Side-chain changes in a minibinder against an aphid phosphatase

The target was dual specificity protein phosphatase 22-B-like isoform X2, from Aphidini.

Target sequence: MDKVIPGLFIGSFRDSKDFAQLESNQITHIISILDAPKKIYQDKKYLCIEAIDSPEQNLIQYFQTCNDFIHKARLKNQNVLIHCLAGMSRSVTIAAAYIMSATTIKLKHVLRLLKACRSISSPNEGFNKQLQYYECNYLLEVGVHHRKKEQD

Starting binder sequence: DLELAFYQIYLKFMSFGPGINKMFKRWEKVFKKNKKALKRFLKLYKENKPTTPEEVDKLFEEALKN

The two are predicted to dock like this:
């Protein structure tokens, strides 16, 4: 699994089952994005999302829920793994949405940053369009924010 | 890639609170117009290895002075 920001990691389904990696990276929170996601470790907090790696799959409906799950954990200095099957498309898309929501960084640069941390990062065409839509319609209209979740 | 390095630093400090986004947005605007200052900042960052937002902000100011 690869660290993309402090407290946030991206990986594969194999990484999510690898107890040695989970422990060495101090993962306490897992977002699992699979066709049939299941909680594996009872001592970890899970957010399970049933989704396929297809351009027609709606992921934007999950961005706010995932953002809240990630941000709440990171504010408590807890570590989050986002994984799908290969850690290439679904998990990268969810991580990109979070970074755009938590910072002022534009999508173009966020995708370059994720590619630098994890070279196989490649959201499918539909997910790229959903990320562009999110940037233009949710972030620009209401300004930069993860709602100022820290309450200033 | 100078821009990539700038954003990697931004992500490293994003956990220090809401003022970080404003600080890096201001410097992003400056460095769009002054790539020489950006290159100087990245050199200063590597040399000084700052650990606080206040230290980073001082290096931004120093990079503008030439």
């Amino acid at each position: 699994m690869d660290k993309v920001i402090p407290g946030l990691f991206i990986g594969s389904f194999r990484d999510s089952k690898d107890f040695a990696q989970l422990e060495s990276n101090q993962i306490t929170h897992i977002i699992s994005i699979l066709d049939a996601p299941k909680k594996i470790y009872q001592d970890k907090k899970y957010l399970c999302i049933e989704a396929i790696d297809s351009p027609e799959q709606n992921l934007i409906q999950y961005f706010q829920t995932c953002n809240d799950f990630i941000h709440k954990a990171r504010l408590k200095n807890q570590n989050v793994l986002i994984h799908c099957l290969a850690g290439m498309s679904r998990s990268v898309t969810i991580a990109a949405a979070y970074i755009m929501s938590a910072t002022t960084i534009k999508l173009k640069h966020v995708l370059r940053l994720l590619k630098a941390c994890r070279s196989i990062s490649s959201p499918n065409e539909g997910f790229n369009k959903q990320l562009q839509y999110y940037e233009c319609n949710y972030l620009l209209e209401v300004g930069v924010h993860h709602r100022k979740k820290e309450q200033d | 890639d100078l821009e990539l390095a700038f954003y990697q630093i931004y992500l490293k400090f994003m956990s220090f609170g809401p003022g970080i986004n404003k600080m890096f947005k201001r410097w992003e605007k400056v460095f769009k117009k002054n790539k020489k200052a950006l290159k100087r900042f990245l050199k200063l960052y590597k040399e000084n290895k700052p650990t606080t937002p206040e230290e980073v902000d001082k290096l931004f100011e120093e990079a503008l002075k030439n």

Binding was never measured; all structures and effects described here were computed.

1. The first mutant carried Lys25→Asn in the binder's second helix, where lysine lay against the target's Thr104. Predicted affinity decreased, and the starting design was kept. Asparagine only grazed Thr104, probably because it is shorter, and the binder's Ser15 lost its hydrogen bond to the target's Arg74.

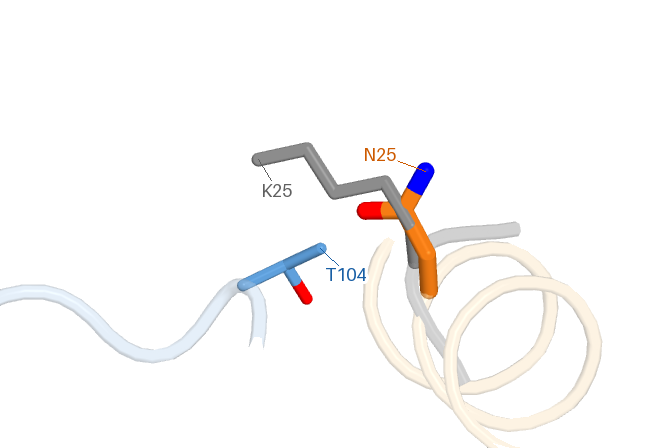
Lys25→Asn beside target Thr104, with the old side chain gray, the new one orange and target residues blue. Throughout, dashed lines are the polar contacts of just the one model drawn; the text goes by what most predictions agree on, which may be fewer bonds.

2. Gln8→Leu, Asn21→Lys and Lys25→Leu were made together. Gln8, in the first helix, touched target Leu113; Asn21, in the second, hydrogen-bonded to the backbone of target Ala102 and touched Thr103; Lys25 met Thr104. The combination was predicted to be very damaging. The binder could not be placed reliably, and no single change could be blamed.

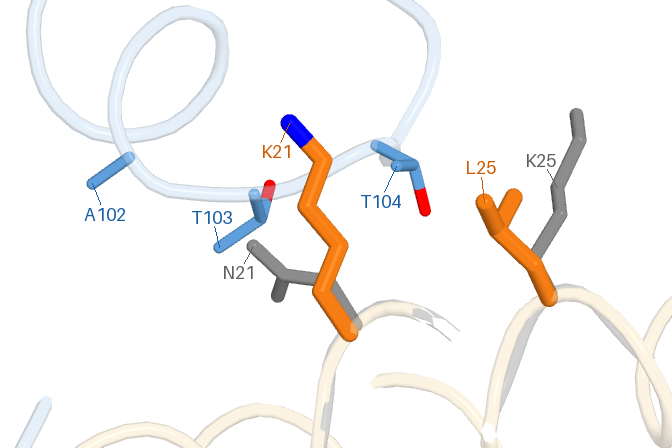
Asn21→Lys and Lys25→Leu with target Ala102, Thr103 and Thr104.

3. This mutant combined Leu11→Ile, Gly19→Glu and Lys25→Tyr. Leu11 sat against the target's Ile5, Ile105 and Leu113, Gly19 had no lasting partner, and Lys25 touched Thr104. Predicted affinity increased, and all three changes entered the best design so far. Ile11 and Tyr25 kept their predecessors' partners, while Glu19 stayed free. Binder Met14 gained contact with target Pro6, but Gln8 and Ser15 lost their contacts. A better hydrophobic fit or a steadier second helix may have contributed, though the effects could not be separated.

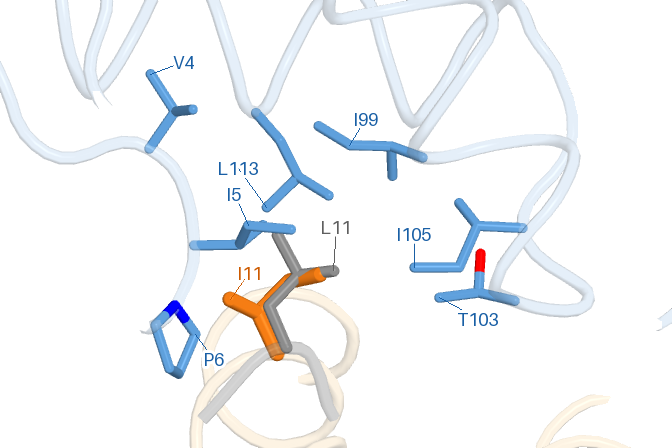
Leu11→Ile among target Val4, Ile5, Pro6, Ile99, Thr103, Ile105 and Leu113.

4. Asp1→Pro replaced the binder's N-terminal residue, which formed a salt bridge with target Arg112. The change was expected to hurt greatly, and no dependable binding arrangement emerged. Proline cannot pair with arginine as a carboxylate does, and it may also have altered the start of the first helix.

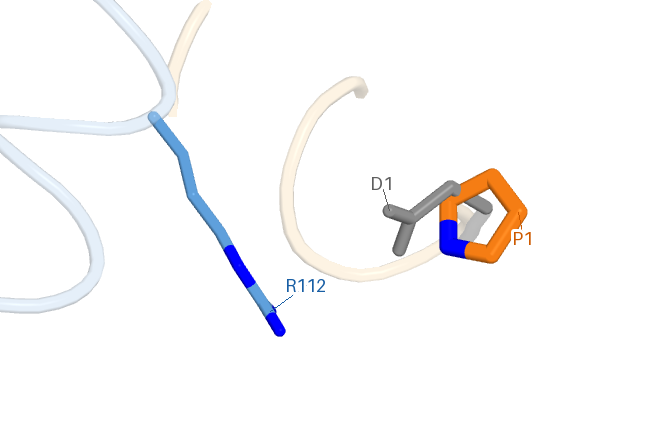
Asp1→Pro near target Arg112.

5. Trp27→Phe altered a second-helix residue that had no persistent contact with the target. It was predicted to improve binding and was carried forward. Phe27 also stayed off the interface, and binder Met14 lost touch with target Pro6. The contacts did not explain the gain; the smaller ring may have fitted better within the binder itself.

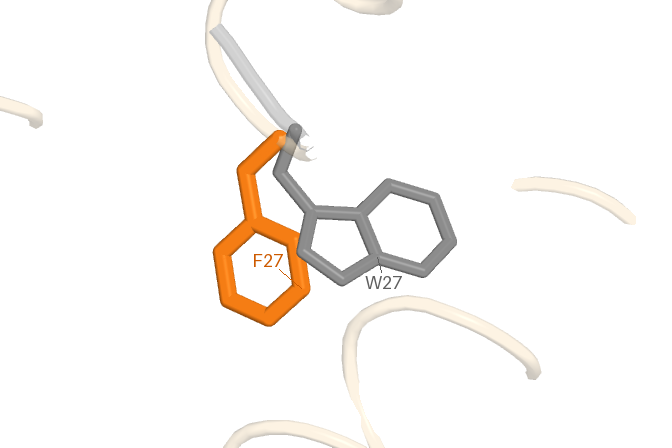
Trp27→Phe, with no target residue close enough to be drawn.

6. Tyr10→Arg was combined with Pro18→Asn and Glu28→Arg. Tyr10, in the first helix, lay against the target's Thr103 and Ile105 and hydrogen-bonded to Thr104, including its backbone. Pro18 brushed target Glu150, and Glu28 had no regular partner. The mutant was predicted to impair binding severely, and its position on the target was uncertain. Losing the tyrosine's combination of ring and hydroxyl was a plausible but unisolated cause.

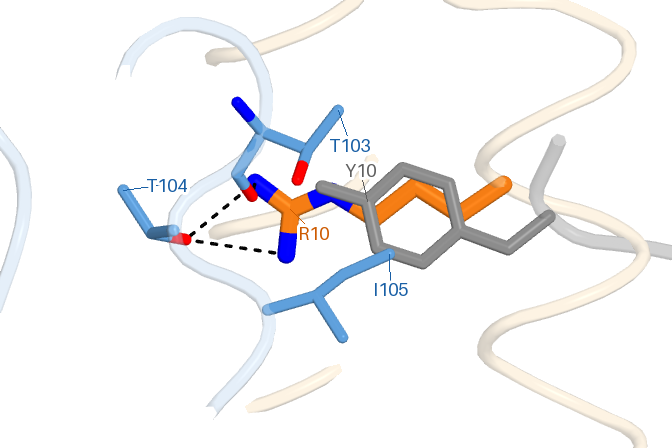
Tyr10→Arg with target Thr103, Thr104 and Ile105.

7. Leu2→Pro accompanied two reversions, Ile11→Leu and Tyr25→Lys. Leu2 stood clear of the target, Ile11 touched its Ile5, Ile105 and Leu113, and Tyr25 touched its Thr104. Predicted affinity decreased sharply. Pro2 made no stable contact, Leu11 kept the same partners, and Lys25 only skimmed Thr104. Such small differences hardly explained the loss, although proline may have disturbed the first helix.

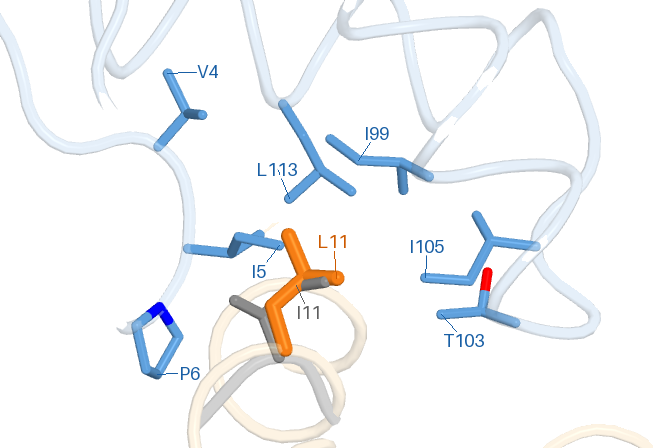
Ile11→Leu among target Val4, Ile5, Pro6, Ile99, Thr103, Ile105 and Leu113.

8. Tyr10→Leu was tried with Ile11→Leu and Tyr25→Lys. Tyr10 engaged the target's Thr103–Ile105 loop, Ile11 its hydrophobic patch around Ile5, and Tyr25 its Thr104. Together the changes were expected to hurt badly, and the complex could not be modelled with confidence. Leucine cannot reproduce the tyrosine's side-chain hydrogen bonding, but both reversions had also featured in the large predicted loss of mutant 7.

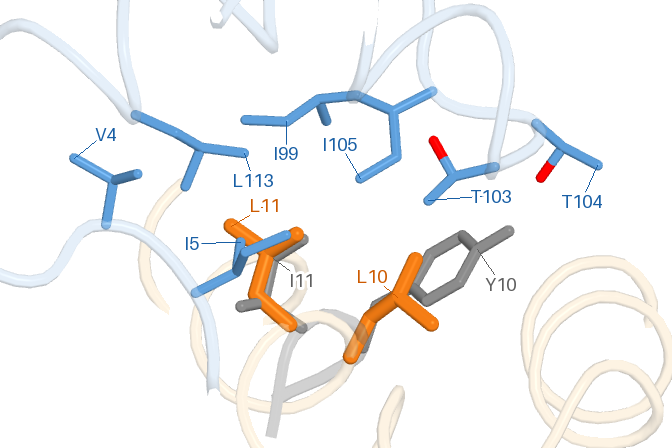
Ile11→Leu and Tyr10→Leu with target Val4, Ile5, Ile99, Thr103, Thr104, Ile105 and Leu113.

9. Glu3→Gln, Asn21→Gln and Tyr25→Gln altered residues that made, respectively, a salt bridge with target Arg112, a hydrogen bond to the Ala102 backbone and a contact with Thr104. The set was predicted to be highly damaging and gave no trustworthy placement. Neutralizing Glu3 or lengthening the amide at position 21 could each have mattered.

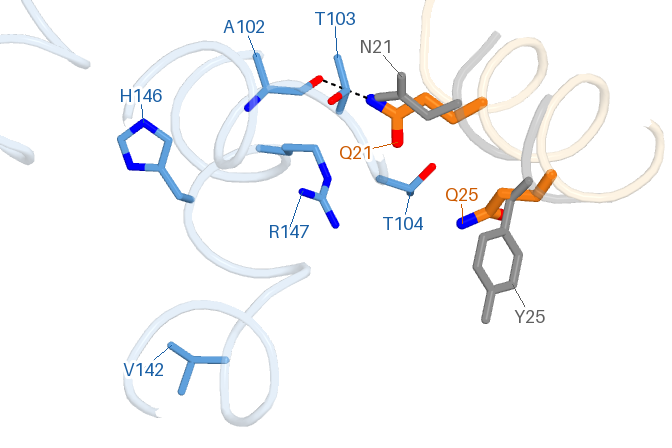
Asn21→Gln and Tyr25→Gln with target Ala102, Thr103, Thr104, Val142, His146 and Arg147.

10. Leu2→Pro and Ile11→Leu were joined by Phe27→Tyr. Of the old residues, only Ile11 held steady contacts, with target Ile5, Ile105 and Leu113. Predicted affinity decreased. Leu11 retained those partners, Pro2 and Tyr27 found none, and binder Tyr7 even gained a hydrogen bond to target His109. The contacts left the decline unexplained, suggesting subtler effects on fit or folding.

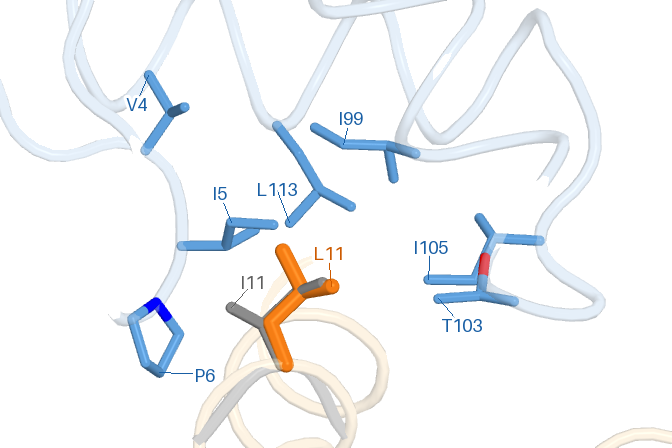
Ile11→Leu among target Val4, Ile5, Pro6, Ile99, Thr103, Ile105 and Leu113.

11. Ser15→Asp changed a first-helix residue that had originally hydrogen-bonded to target Arg74 but no longer held a steady contact. The change was predicted to be advantageous and joined the best design so far. Asp15 formed a salt bridge with Arg74, so charge pairing was the likely source of the gain.

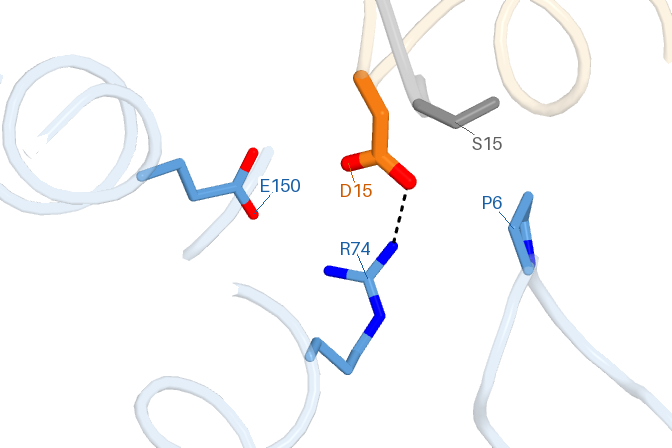
Ser15→Asp with target Pro6, Arg74 and Glu150.

12. The next mutant carried Glu3→Asp, Asp15→Ser and Phe16→Leu. Glu3 and Asp15 formed salt bridges with target Arg112 and Arg74, respectively, while Phe16 had no consistent partner. It was predicted to impair binding. The shorter Asp3 scarcely reached Arg112, Ser15 offered Arg74 only a hydrogen bond, and Leu16 remained free. The loss of both salt bridges was the probable reason.

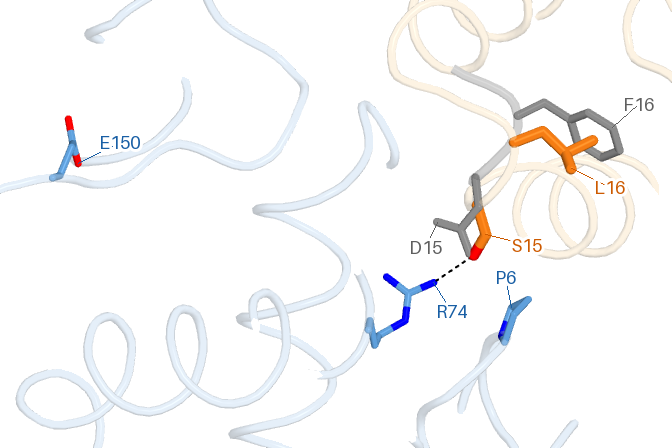
Asp15→Ser and Phe16→Leu with target Pro6, Arg74 and Glu150.

13. Leu4→Phe, Asp15→Ser and Tyr25→Leu were introduced together. Leu4, in the first helix, nestled against the target's Arg112, Leu113 and Ala116; Asp15 paired with Arg74; Tyr25 by now only brushed Thr104. Predicted affinity decreased steeply, and the binder's placement became unreliable. A bulky ring at position 4 may have compounded the removal of the Asp15 charge.

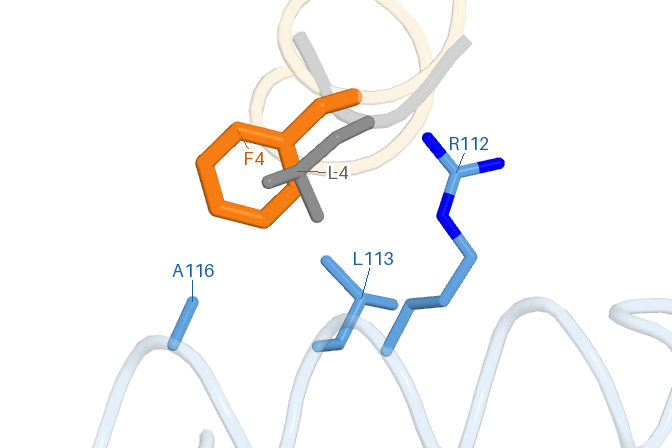
Leu4→Phe with target Arg112, Leu113 and Ala116.

14. Asp15→Ile altered only the residue that paired with target Arg74. It was expected to hurt substantially. Ile15 leaned on target Pro6 instead, and binder Ile11 lost contact with target Ile105. Isoleucine offers arginine neither a charge nor, as serine could, a side-chain hydrogen bond, and its branched bulk may have shifted the helix.

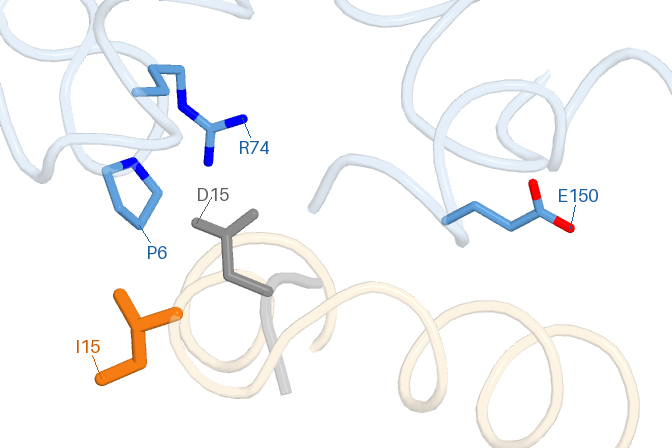
Asp15→Ile with target Pro6, Arg74 and Glu150.

15. Tyr25→Leu was tested alone, at a position in marginal contact with target Thr104. It was predicted to be tolerated, with little difference either way, and tyrosine was retained. Leu25 touched Thr104 just as lightly, and binder Asn21 lost its hydrogen bond to the target's Ala102 backbone. Neither the ring nor that bond appeared essential here.

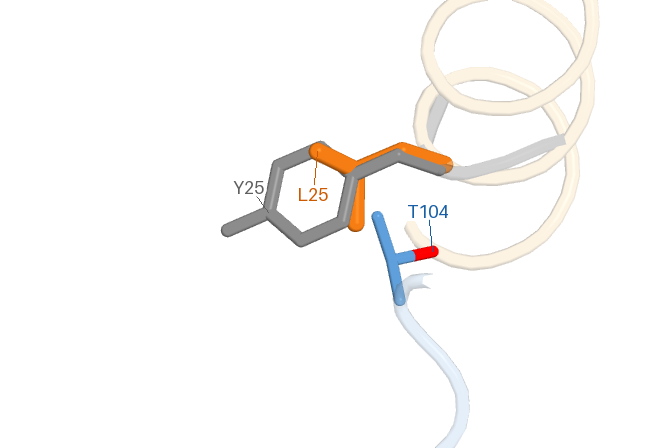
Tyr25→Leu beside target Thr104.

16. Leu4→Tyr replaced the leucine lying against target Arg112, Leu113 and Ala116. The change was predicted to impair binding markedly. Tyr4 kept Leu113 and Ala116 but lost Arg112, and binder Ile11 came away from Leu113. The larger ring probably pushed the helix off its seat, which would also fit the result for the mutant containing Phe4.

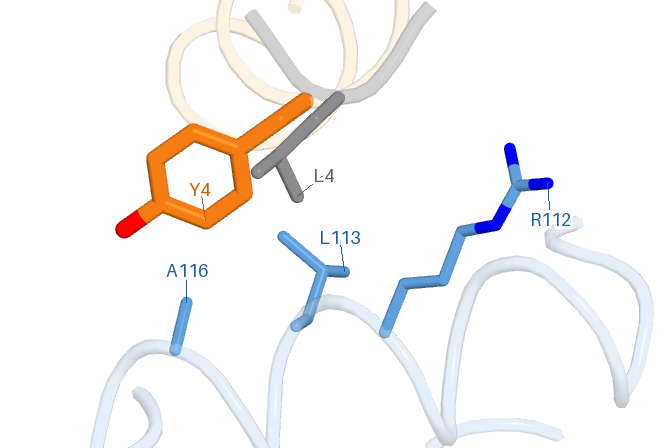
Leu4→Tyr with target Arg112, Leu113 and Ala116.

17. Tyr7→Glu was combined with Asn21→Gln and Glu28→Gln. Tyr7, in the first helix, covered the target's Ile105, His109 and Leu113. Asn21 hydrogen-bonded to the Ala102 backbone and touched Thr103 and Arg147, while Glu28 grazed His109. The mutant was predicted to be severely damaging, with no well-defined complex. Putting a charge on a largely hydrophobic surface was a likely contributor, though Tyr7→Glu was not tested alone.

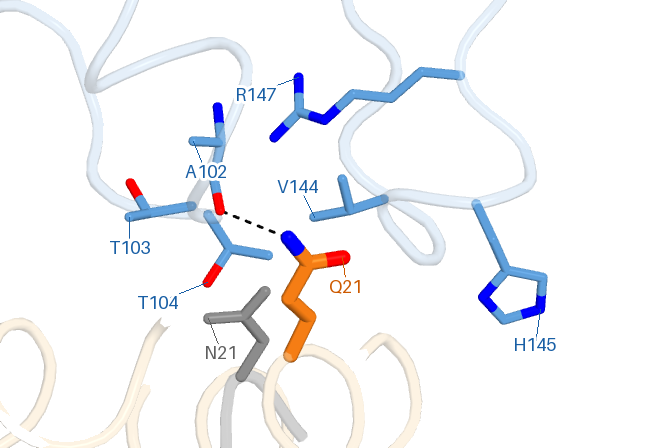
Asn21→Gln with target Ala102, Thr103, Thr104, Val144, His145 and Arg147.

18. Tyr10→Lys changed the residue that rested on target Thr103 and Ile105 and hydrogen-bonded to Thr104. Predicted affinity decreased. Lys10 still touched Ile105 and made hydrogen bonds to Thr104 and the Thr103 backbone. Binder Met14 gained contact with target Arg74, while Asn21 lost its bond to Ala102. A flexible chain apparently supplied the polar contacts but could not match the ring's broad, rigid surface.

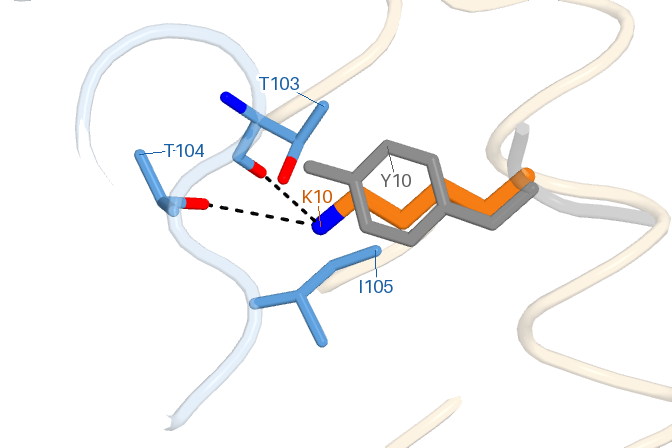
Tyr10→Lys with target Thr103, Thr104 and Ile105.

The best design overall was mutant 11, carrying Leu11→Ile, Ser15→Asp, Gly19→Glu, Lys25→Tyr and Trp27→Phe. Its interface was modelled with confidence, and its predicted binding was far better than that of the starting design.

Final binder sequence: DLELAFYQIYIKFMDFGPEINKMFYRFEKVFKKNKKALKRFLKLYKENKPTTPEEVDKLFEEALKN

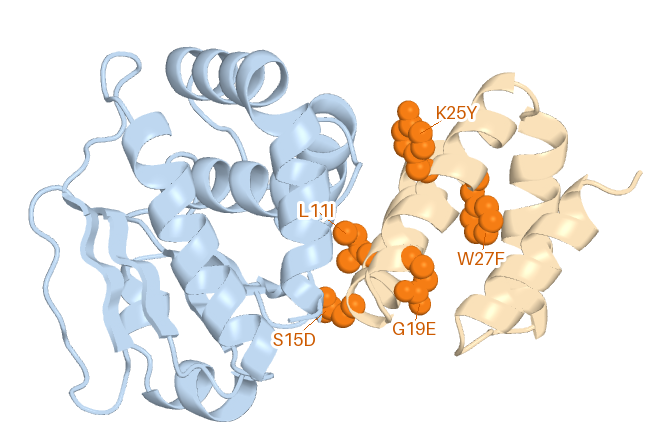
The whole final complex, with the target pale blue, the binder pale orange and side chains that differ from the start as orange spheres.

For this target, the predictions favored a first helix that laid Leu4, Tyr7, Ile11 and Met14 across the hydrophobic surface formed by target Ile5, Ile105, Leu113 and Ala116. Acidic residues flanked that patch: Asp15 paired with target Arg74, and Glu3, apparently better suited in length than aspartate, paired with Arg112. Tyr10 supplied both a ring and hydrogen bonding to the target's Thr103–Ile105 loop, which Asn21 also approached from the second helix. Position 25 accepted tyrosine or leucine, and away from the interface phenylalanine was preferred to tryptophan at position 27.

The clearest changes to avoid, judged by single-change predictions, were tyrosine at position 4, isoleucine at 15, lysine at 10, asparagine at 25 and proline at 1, even though Asp1 was not among the final contacts. Proline at position 2 and replacements of Tyr7 or Asn21 were also disfavored, but only in combination with other changes.